A nanobody against a plasmid stabilization protein

The surface this nanobody covers, on a bacterial plasmid stabilization protein, spans helices and neighbouring strands. It mixes hydrophobic leucines, isoleucines and aromatic rings with charged lysines, glutamates and an aspartate. All structures and binding effects described here come from computation rather than measurement.

Target sequence: MQIEYRKKFLKQLAELPITVRPKIEQFVFEGLIKANSVFELGKVEKMQGYDGFYKVRFGDYRVGLIIKDDLVVVATVMHRKEIYKFFP

Starting nanobody: QVQLQESGGGLVQAGGSLRLSCAASGYTSDGDLMAWYRQAPGKEREFVAAIADNGYTFYADSVKGRFTISRDNAKNTVYLQMNSLKPEDTAVYYCAASIFVRGRNVIYWGQGTQVTVSS

Predicted complex (target, then binder):
């Protein structure tokens, strides 16, 4: 499994509240690294109406993933009320 | 071919400091993310710290306030300044880089450098 971290995601991650940021850091920098498939991690939900676009829930925040073949793109992280406006 | 070479590991007493270096070769300095991971005997590899090419830094909770990641893009080198070392920091430390190659990001790993912290 190949992993890409978009610069927008890294900026958004750095700005997250301390209460949620460590959980997301562990998921993207440790969980994804160890997995053979992102779907092994059990919390990945398909974005309705969009093939290849997924989200992972962390409290009030969502991590947006783009999955194509063996590539997982960590595209964005934002509040649950905002992600559907901007992702995809 | 991309290669990552760690250095600076060794034996240090608890409370001491070490500075690890990771020199990258075989690509330009426009990599997206460089990182340090560590693996203690009998444990899974765990995340330590990461630095993006724009300077954003990320740390595991266990090292926040004690470790500092930095990079010198002119030298294609990432550093890990480790202060206030504890015996539980004992591990092989690995450098990693996520580098964009032919339309995909690929993660490259160094061979590791041993850090041993004695009580």
């Amino acid at each position: 499994m190949q992993i890409e971290y978009r610069k927008k995601f890294l900026k958004q991650l750095a700005e997250l509240p301390i209460t949620v940021r460590p959980k997301i850091e562990q998921f993207v920098f440790e969980g994804l690294i160890k997995a053979n498939s992102v779907f092994e991690l059990g919390k990945v939900e398909k974005m309705q109406g969009y093939d290849g676009f997924y989200k992972v829930r962390f409290g009030d925040y969502r991590v947006g993933l783009i999955i194509k073949d063996d590539l997982v793109v960590v595209a964005t992280v934002m509040h649950r009320k905002e992600i559907y406006k901007f992702f995809p | 071919q991309v290669q990552l070479q760690e250095s600076g590991g060794g034996l240090v007493q608890a409370g001491g400091s070490l500075r690890l270096s990771c020199a990258a070769s075989g690509y330009t300095s426009d990599g997206d993310l460089m990182a340090w991971y560590r693996q203690a005997p009998g444990k899974e590899r765990e995340f330590v710290a990461a630095i993006a090419d724009n300077g954003y830094t990320f740390y595991a909770d266990s090292v926040k306030g004690r470790f500092t990641i930095s990079r010198d893009n002119a030298k294609n080198t990432v550093y890990l300044q480790m202060n206030s070392l504890k015996p539980e920091d004992t591990a092989v430390y690995y450098c990693a880089a996520s580098i964009f190659v032919r339309g995909r990001n690929v993660i490259y790993w160094g061979q590791g450098t041993q850090v041993t912290v004695s009580s």

Residues are numbered sequentially along each chain, not by an antibody scheme. The starting nanobody meets the target with its framework and all three binding loops, CDR1 to CDR3. Each mutant is built on the running best and compared with it.

1. The first mutant puts phenylalanine in place of Asn105, a CDR3 residue that rests against the target's Glu4. It comes out ahead in the prediction and becomes the running best. Phe105 keeps that contact, adds the target's Ile3 and makes a backbone hydrogen bond to its Gln2, which the binder's Arg104 now also touches. The ring probably covers this strand better than a small polar amide can.

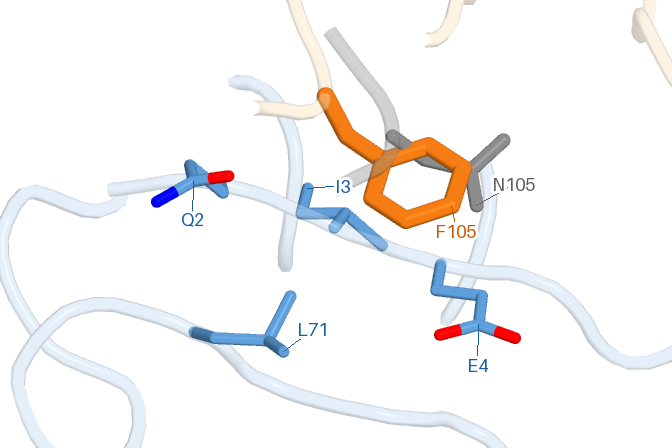
Phenylalanine in place of Asn105 beside target Gln2, Ile3, Glu4 and Leu71, with the old side chain gray, the new one orange and target residues blue. In every panel, a dashed line is a polar contact in that particular model; the description keeps to bonds found in a majority of the models.

2. Two substitutions come together: threonine in place of Asn54 in CDR2, which has no lasting target contact, and glutamine in place of Gly103 in CDR3, which grazes the target's Gln2. The prediction puts the pair ahead, and both are carried forward. Neither new residue gains a contact. Elsewhere, the binder's Phe105 reaches target Leu71, while its Thr57 loses a backbone hydrogen bond to target Arg21. Neither substitution can be credited alone.

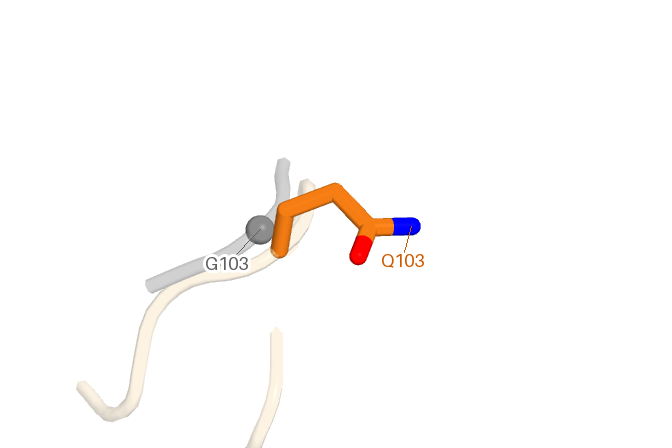
Glutamine in place of the binder's Gly103, with no target residue near enough to draw.

3. Next is leucine in place of Phe58, a CDR2 residue lying among the target's Leu10, Leu13, Ala14, Glu25 and Phe29. This mutant comes out far behind in the prediction, with no reliable binding arrangement. Leucine is hydrophobic too, but is probably too small to fill the space between these helical residues.

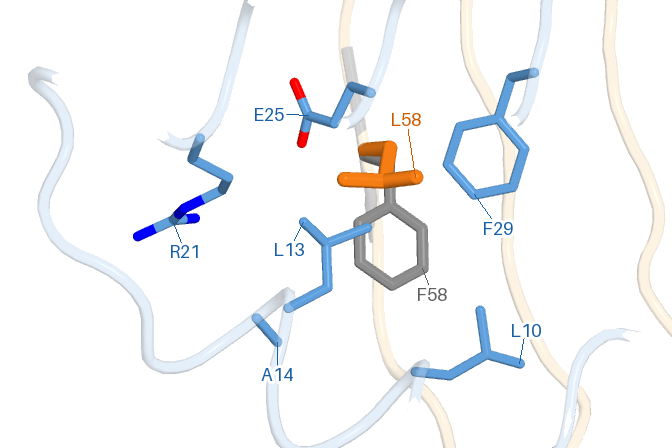
Leucine in place of Phe58, overlaid on the earlier complex, with target Leu10, Leu13, Ala14, Arg21, Glu25 and Phe29.

4. Asparagine returns in place of Phe105, which contacts the target's Gln2, Ile3, Glu4 and Leu71. The reversal falls far behind in the prediction. Asn105 touches only Glu4, supporting the idea that the ring's wider coverage of the strands matters.

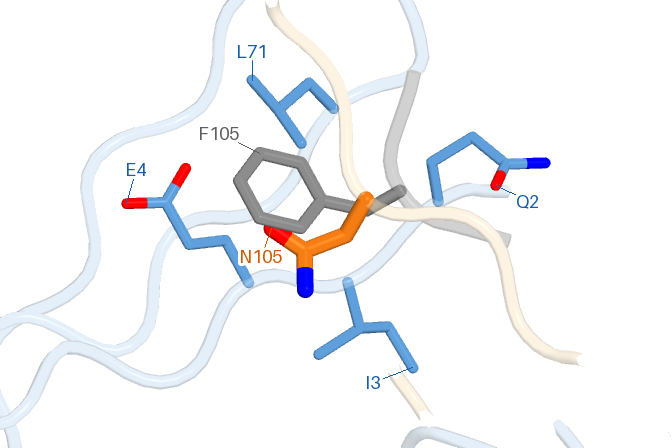
Asparagine in place of Phe105, with target Gln2, Ile3, Glu4 and Leu71.

5. This mutant has isoleucine in place of Ala52, a CDR2 residue that just brushes the target's Leu10. In the prediction it lands far behind. The nanobody cannot be placed with confidence, perhaps because a branched side chain crowds a space suited to a methyl group.

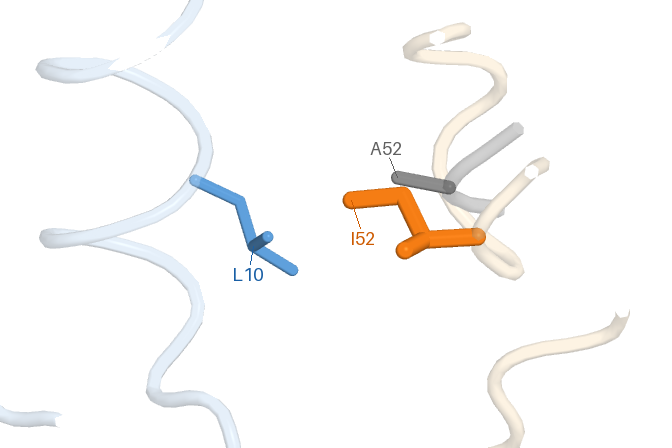
Isoleucine in place of Ala52, near target Leu10.

6. Lysine goes in place of Phe58, the ring that lies against the target's Leu10, Leu13, Phe29 and their neighbours. The predicted result is far behind the running best, and no dependable complex emerges. Although the target's Glu25 is nearby, burying a charge among mostly hydrophobic residues is likely costly, on top of losing the ring.

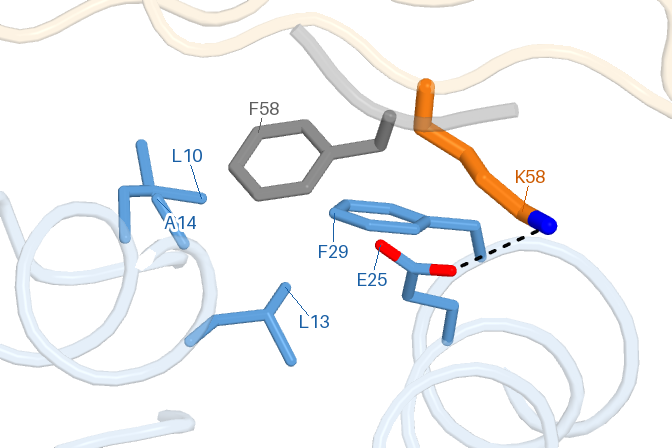
Lysine in place of Phe58, with target Leu10, Leu13, Ala14, Glu25 and Phe29.

7. Here CDR2 takes phenylalanine in place of Asp53, which forms a salt bridge with the target's Lys7 in the starting design but only grazes it in the running best. The mutant comes out far behind in the prediction. Its placement is uncertain, but a small acidic residue plausibly suits the neighbouring lysine better than a bulky ring does.

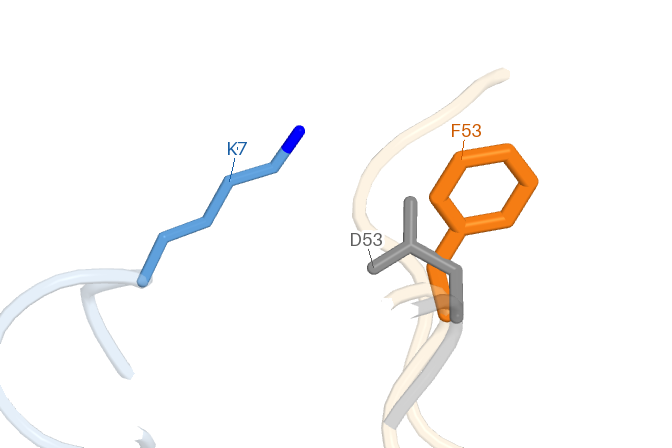
Phenylalanine in place of Asp53, overlaid on the earlier complex, near target Lys7.

8. Methionine is tried in place of Phe105, the residue covering the target's Ile3, Glu4 and Leu71. The prediction leaves it far behind. Met105 keeps Ile3 and Glu4 but loses Leu71 and the hydrogen bond to Gln2, although the binder's Thr57 regains its bond to target Arg21. A flexible hydrophobic chain seems a poor substitute for a flat, rigid ring.

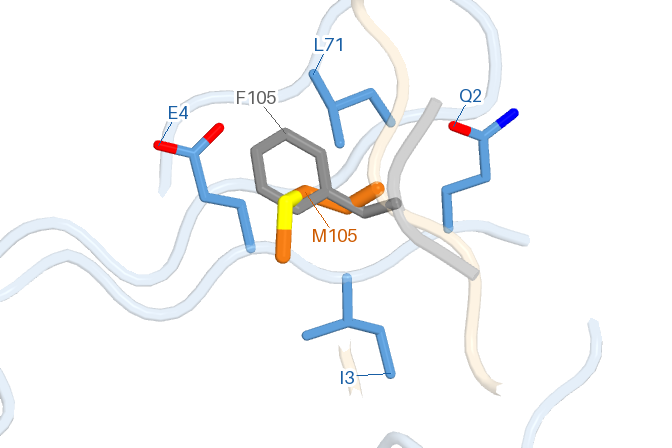
Methionine in place of Phe105, with target Gln2, Ile3, Glu4 and Leu71.

9. In CDR1, tryptophan goes in place of Leu33, which sits against the target's Tyr5 and Phe29. This mutant trails far behind in the prediction and has no trustworthy bound structure. The large indole probably does not fit where leucine meets these two rings.

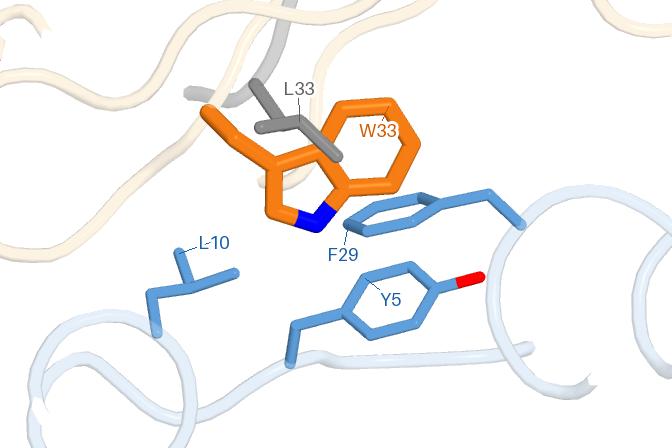
Tryptophan in place of Leu33, with target Tyr5, Leu10 and Phe29.

10. This mutant combines alanine in place of Tyr56, which lies on the target's Lys11 and Ala14, with asparagine in place of Phe105, which covers the strands. Together they come out far behind in the prediction. Ala56 only skims Ala14, and Asn105 touches just the target's Glu4. Among other shifts, the binder's Arg104 loses its salt bridge to target Asp70, while its Leu33, Tyr37 and Glu44 gain contacts. Asn105 alone already causes a large setback, so the share due to Ala56 is unknown.

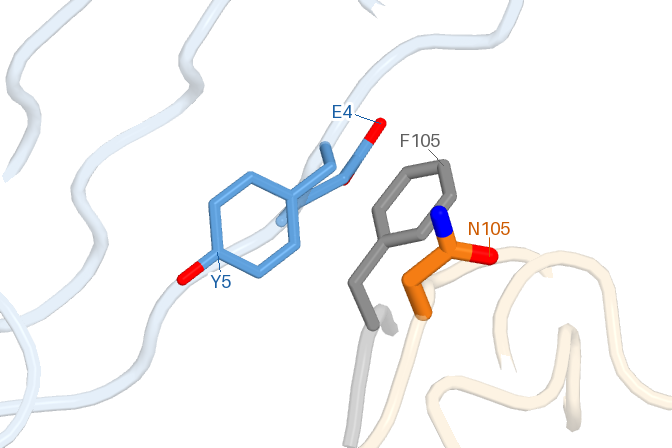
Asparagine in place of Phe105, with the earlier binder overlaid on the new complex, beside target Glu4 and Tyr5.

11. CDR3 receives isoleucine in place of Ser98, which lightly touches the target's Ile3 and Tyr5, and leucine in place of Phe105, which also meets Ile3. The prediction ranks the pair far behind, without a reliable arrangement on the target. Crowding at position 98, loss of the ring at 105, or both could be responsible.

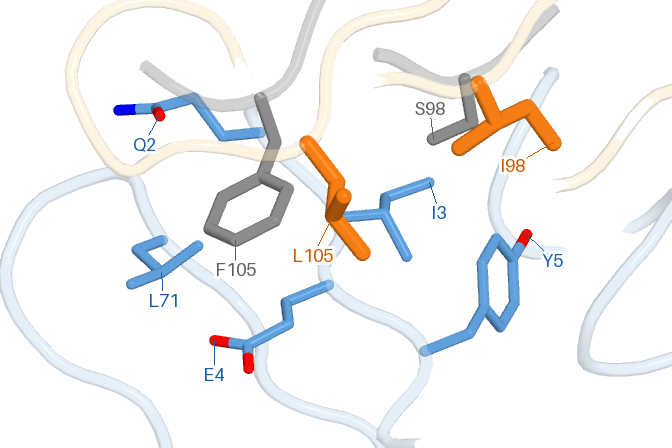
Isoleucine in place of Ser98 and leucine in place of Phe105, overlaid on the earlier complex, with target Gln2, Ile3, Glu4, Tyr5 and Leu71.

12. Histidine stands in place of Asp53, which is barely within reach of the target's Lys7. It finishes far behind in the prediction, and its contacts cannot be assigned with confidence. As with phenylalanine here, added bulk or the lost negative charge may be the cause.

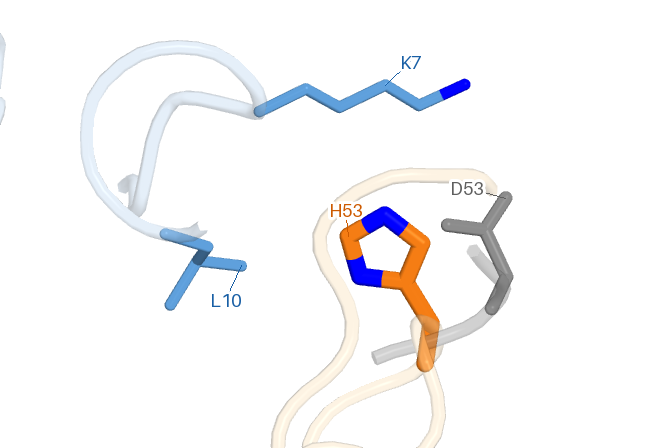
Histidine in place of Asp53, near target Lys7 and Leu10.

13. The substitution is arginine in place of Tyr56, the CDR2 ring resting on the target's Lys11 and Ala14. This mutant comes out far behind in the prediction. No convincing complex forms, possibly because arginine gives up the aromatic surface and brings a positive charge close to Lys11.

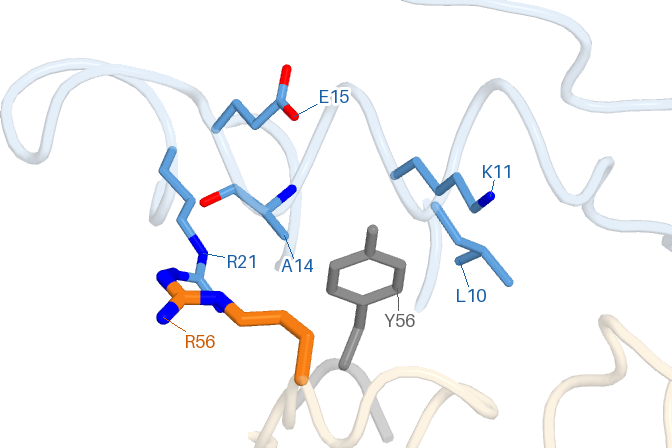
Arginine in place of Tyr56, with target Leu10, Lys11, Ala14, Glu15 and Arg21.

14. Valine goes in place of Tyr59, a CDR2 residue in marginal contact with the target's Glu25. The prediction puts it far behind, with the nanobody's position unresolved. So slight a contact does not explain the loss, though the tyrosine may help hold the binder's adjacent Phe58 in position.

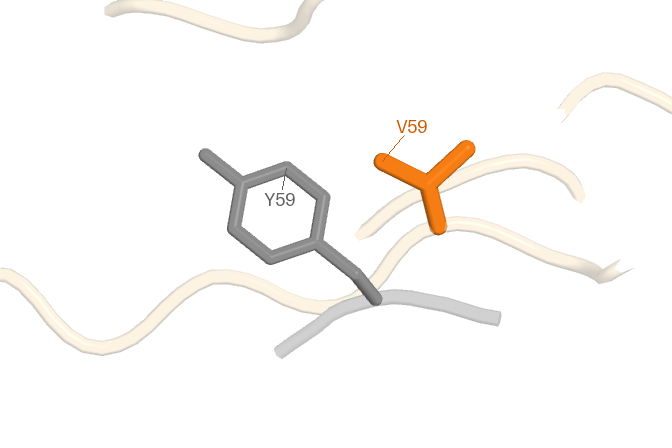
Valine in place of the binder's Tyr59, with no target residue near enough to draw.

15. Arginine goes in place of Val106, a CDR3 residue with no persistent target contact. The mutant comes out ahead in the prediction and becomes the running best. Arg106 makes no stable contact either, so the interface offers no direct explanation. A charged side chain may simply suit a position that is likely exposed to water.

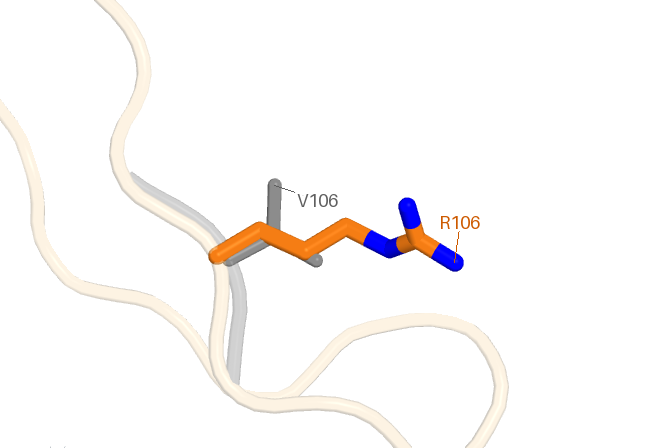
Arginine in place of the binder's Val106, with no target residue near enough to draw.

16. This mutant pairs proline in place of Gly31, a CDR1 residue that brushes the target's Lys7, with asparagine in place of Phe105, the ring on the target's strands. It comes out behind in the prediction. Pro31 has no lasting contact, and Asn105 again touches only the target's Glu4. The binder's Leu33, Tyr37 and Thr57 gain contacts, while its Asp61 leaves target Pro22. Losing the ring probably contributes, as in mutant 4, but the proline's effect is not isolated.

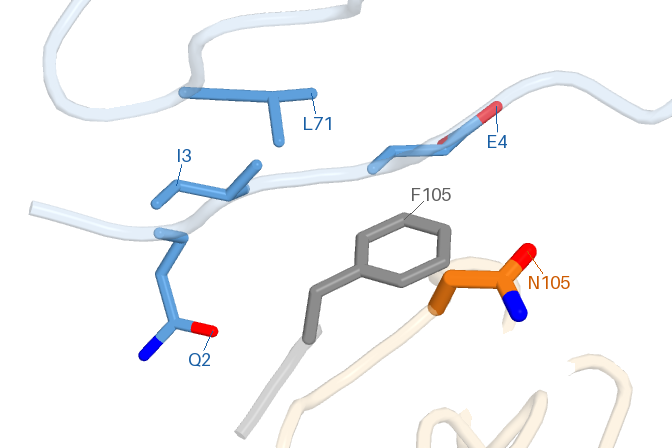
Asparagine in place of Phe105, beside target Gln2, Ile3, Glu4 and Leu71.

The best design overall is mutant 15, which carries Thr54, Gln103, Phe105 and Arg106. It comes out far ahead of the start in the prediction, with a confidently modelled interface.

Final nanobody: QVQLQESGGGLVQAGGSLRLSCAASGYTSDGDLMAWYRQAPGKEREFVAAIADTGYTFYADSVKGRFTISRDNAKNTVYLQMNSLKPEDTAVYYCAASIFVRQRFRIYWGQGTQVTVSS

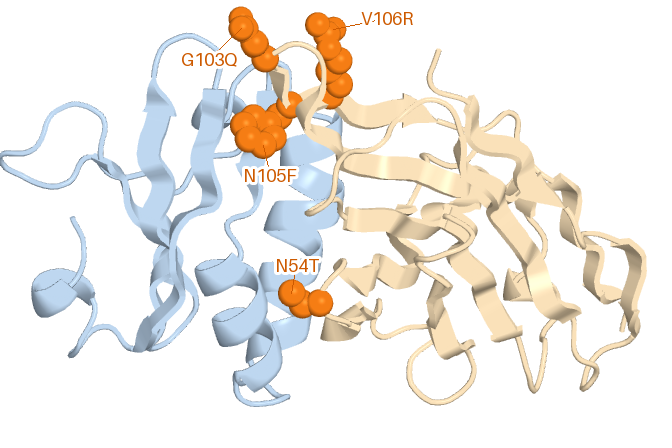
The whole final complex, with the target pale blue, the binder pale orange and side chains that differ from the start as orange spheres.

The predictions favor a binder that covers both the helices and the strands with aromatic rings. On the helices, the binder's Phe58 sits among target Leu10, Leu13 and Phe29, and its Tyr56 lies over target Lys11 and Ala14. On the strands, its Phe105 covers target Ile3, Glu4 and Leu71, while its Arg104 pairs with target Asp70.

Around these, the modelled interface places the binder's Leu33, Tyr37 and Phe47 on target Phe29, its Ile107 and Trp109 on target Ile33, and its Glu44 in a salt bridge with target Lys34. Of this group only Leu33 is varied, and leucine is favored over tryptophan.

The predictions disfavor trading the binder's rings at 56, 58, 59 and 105 for the smaller, flexible or charged side chains tried there. They also favor keeping position 52 small and position 53 small and acidic. Polar side chains are accommodated at 54, 103 and 106, but little contact with the target does not by itself make a position safe to change.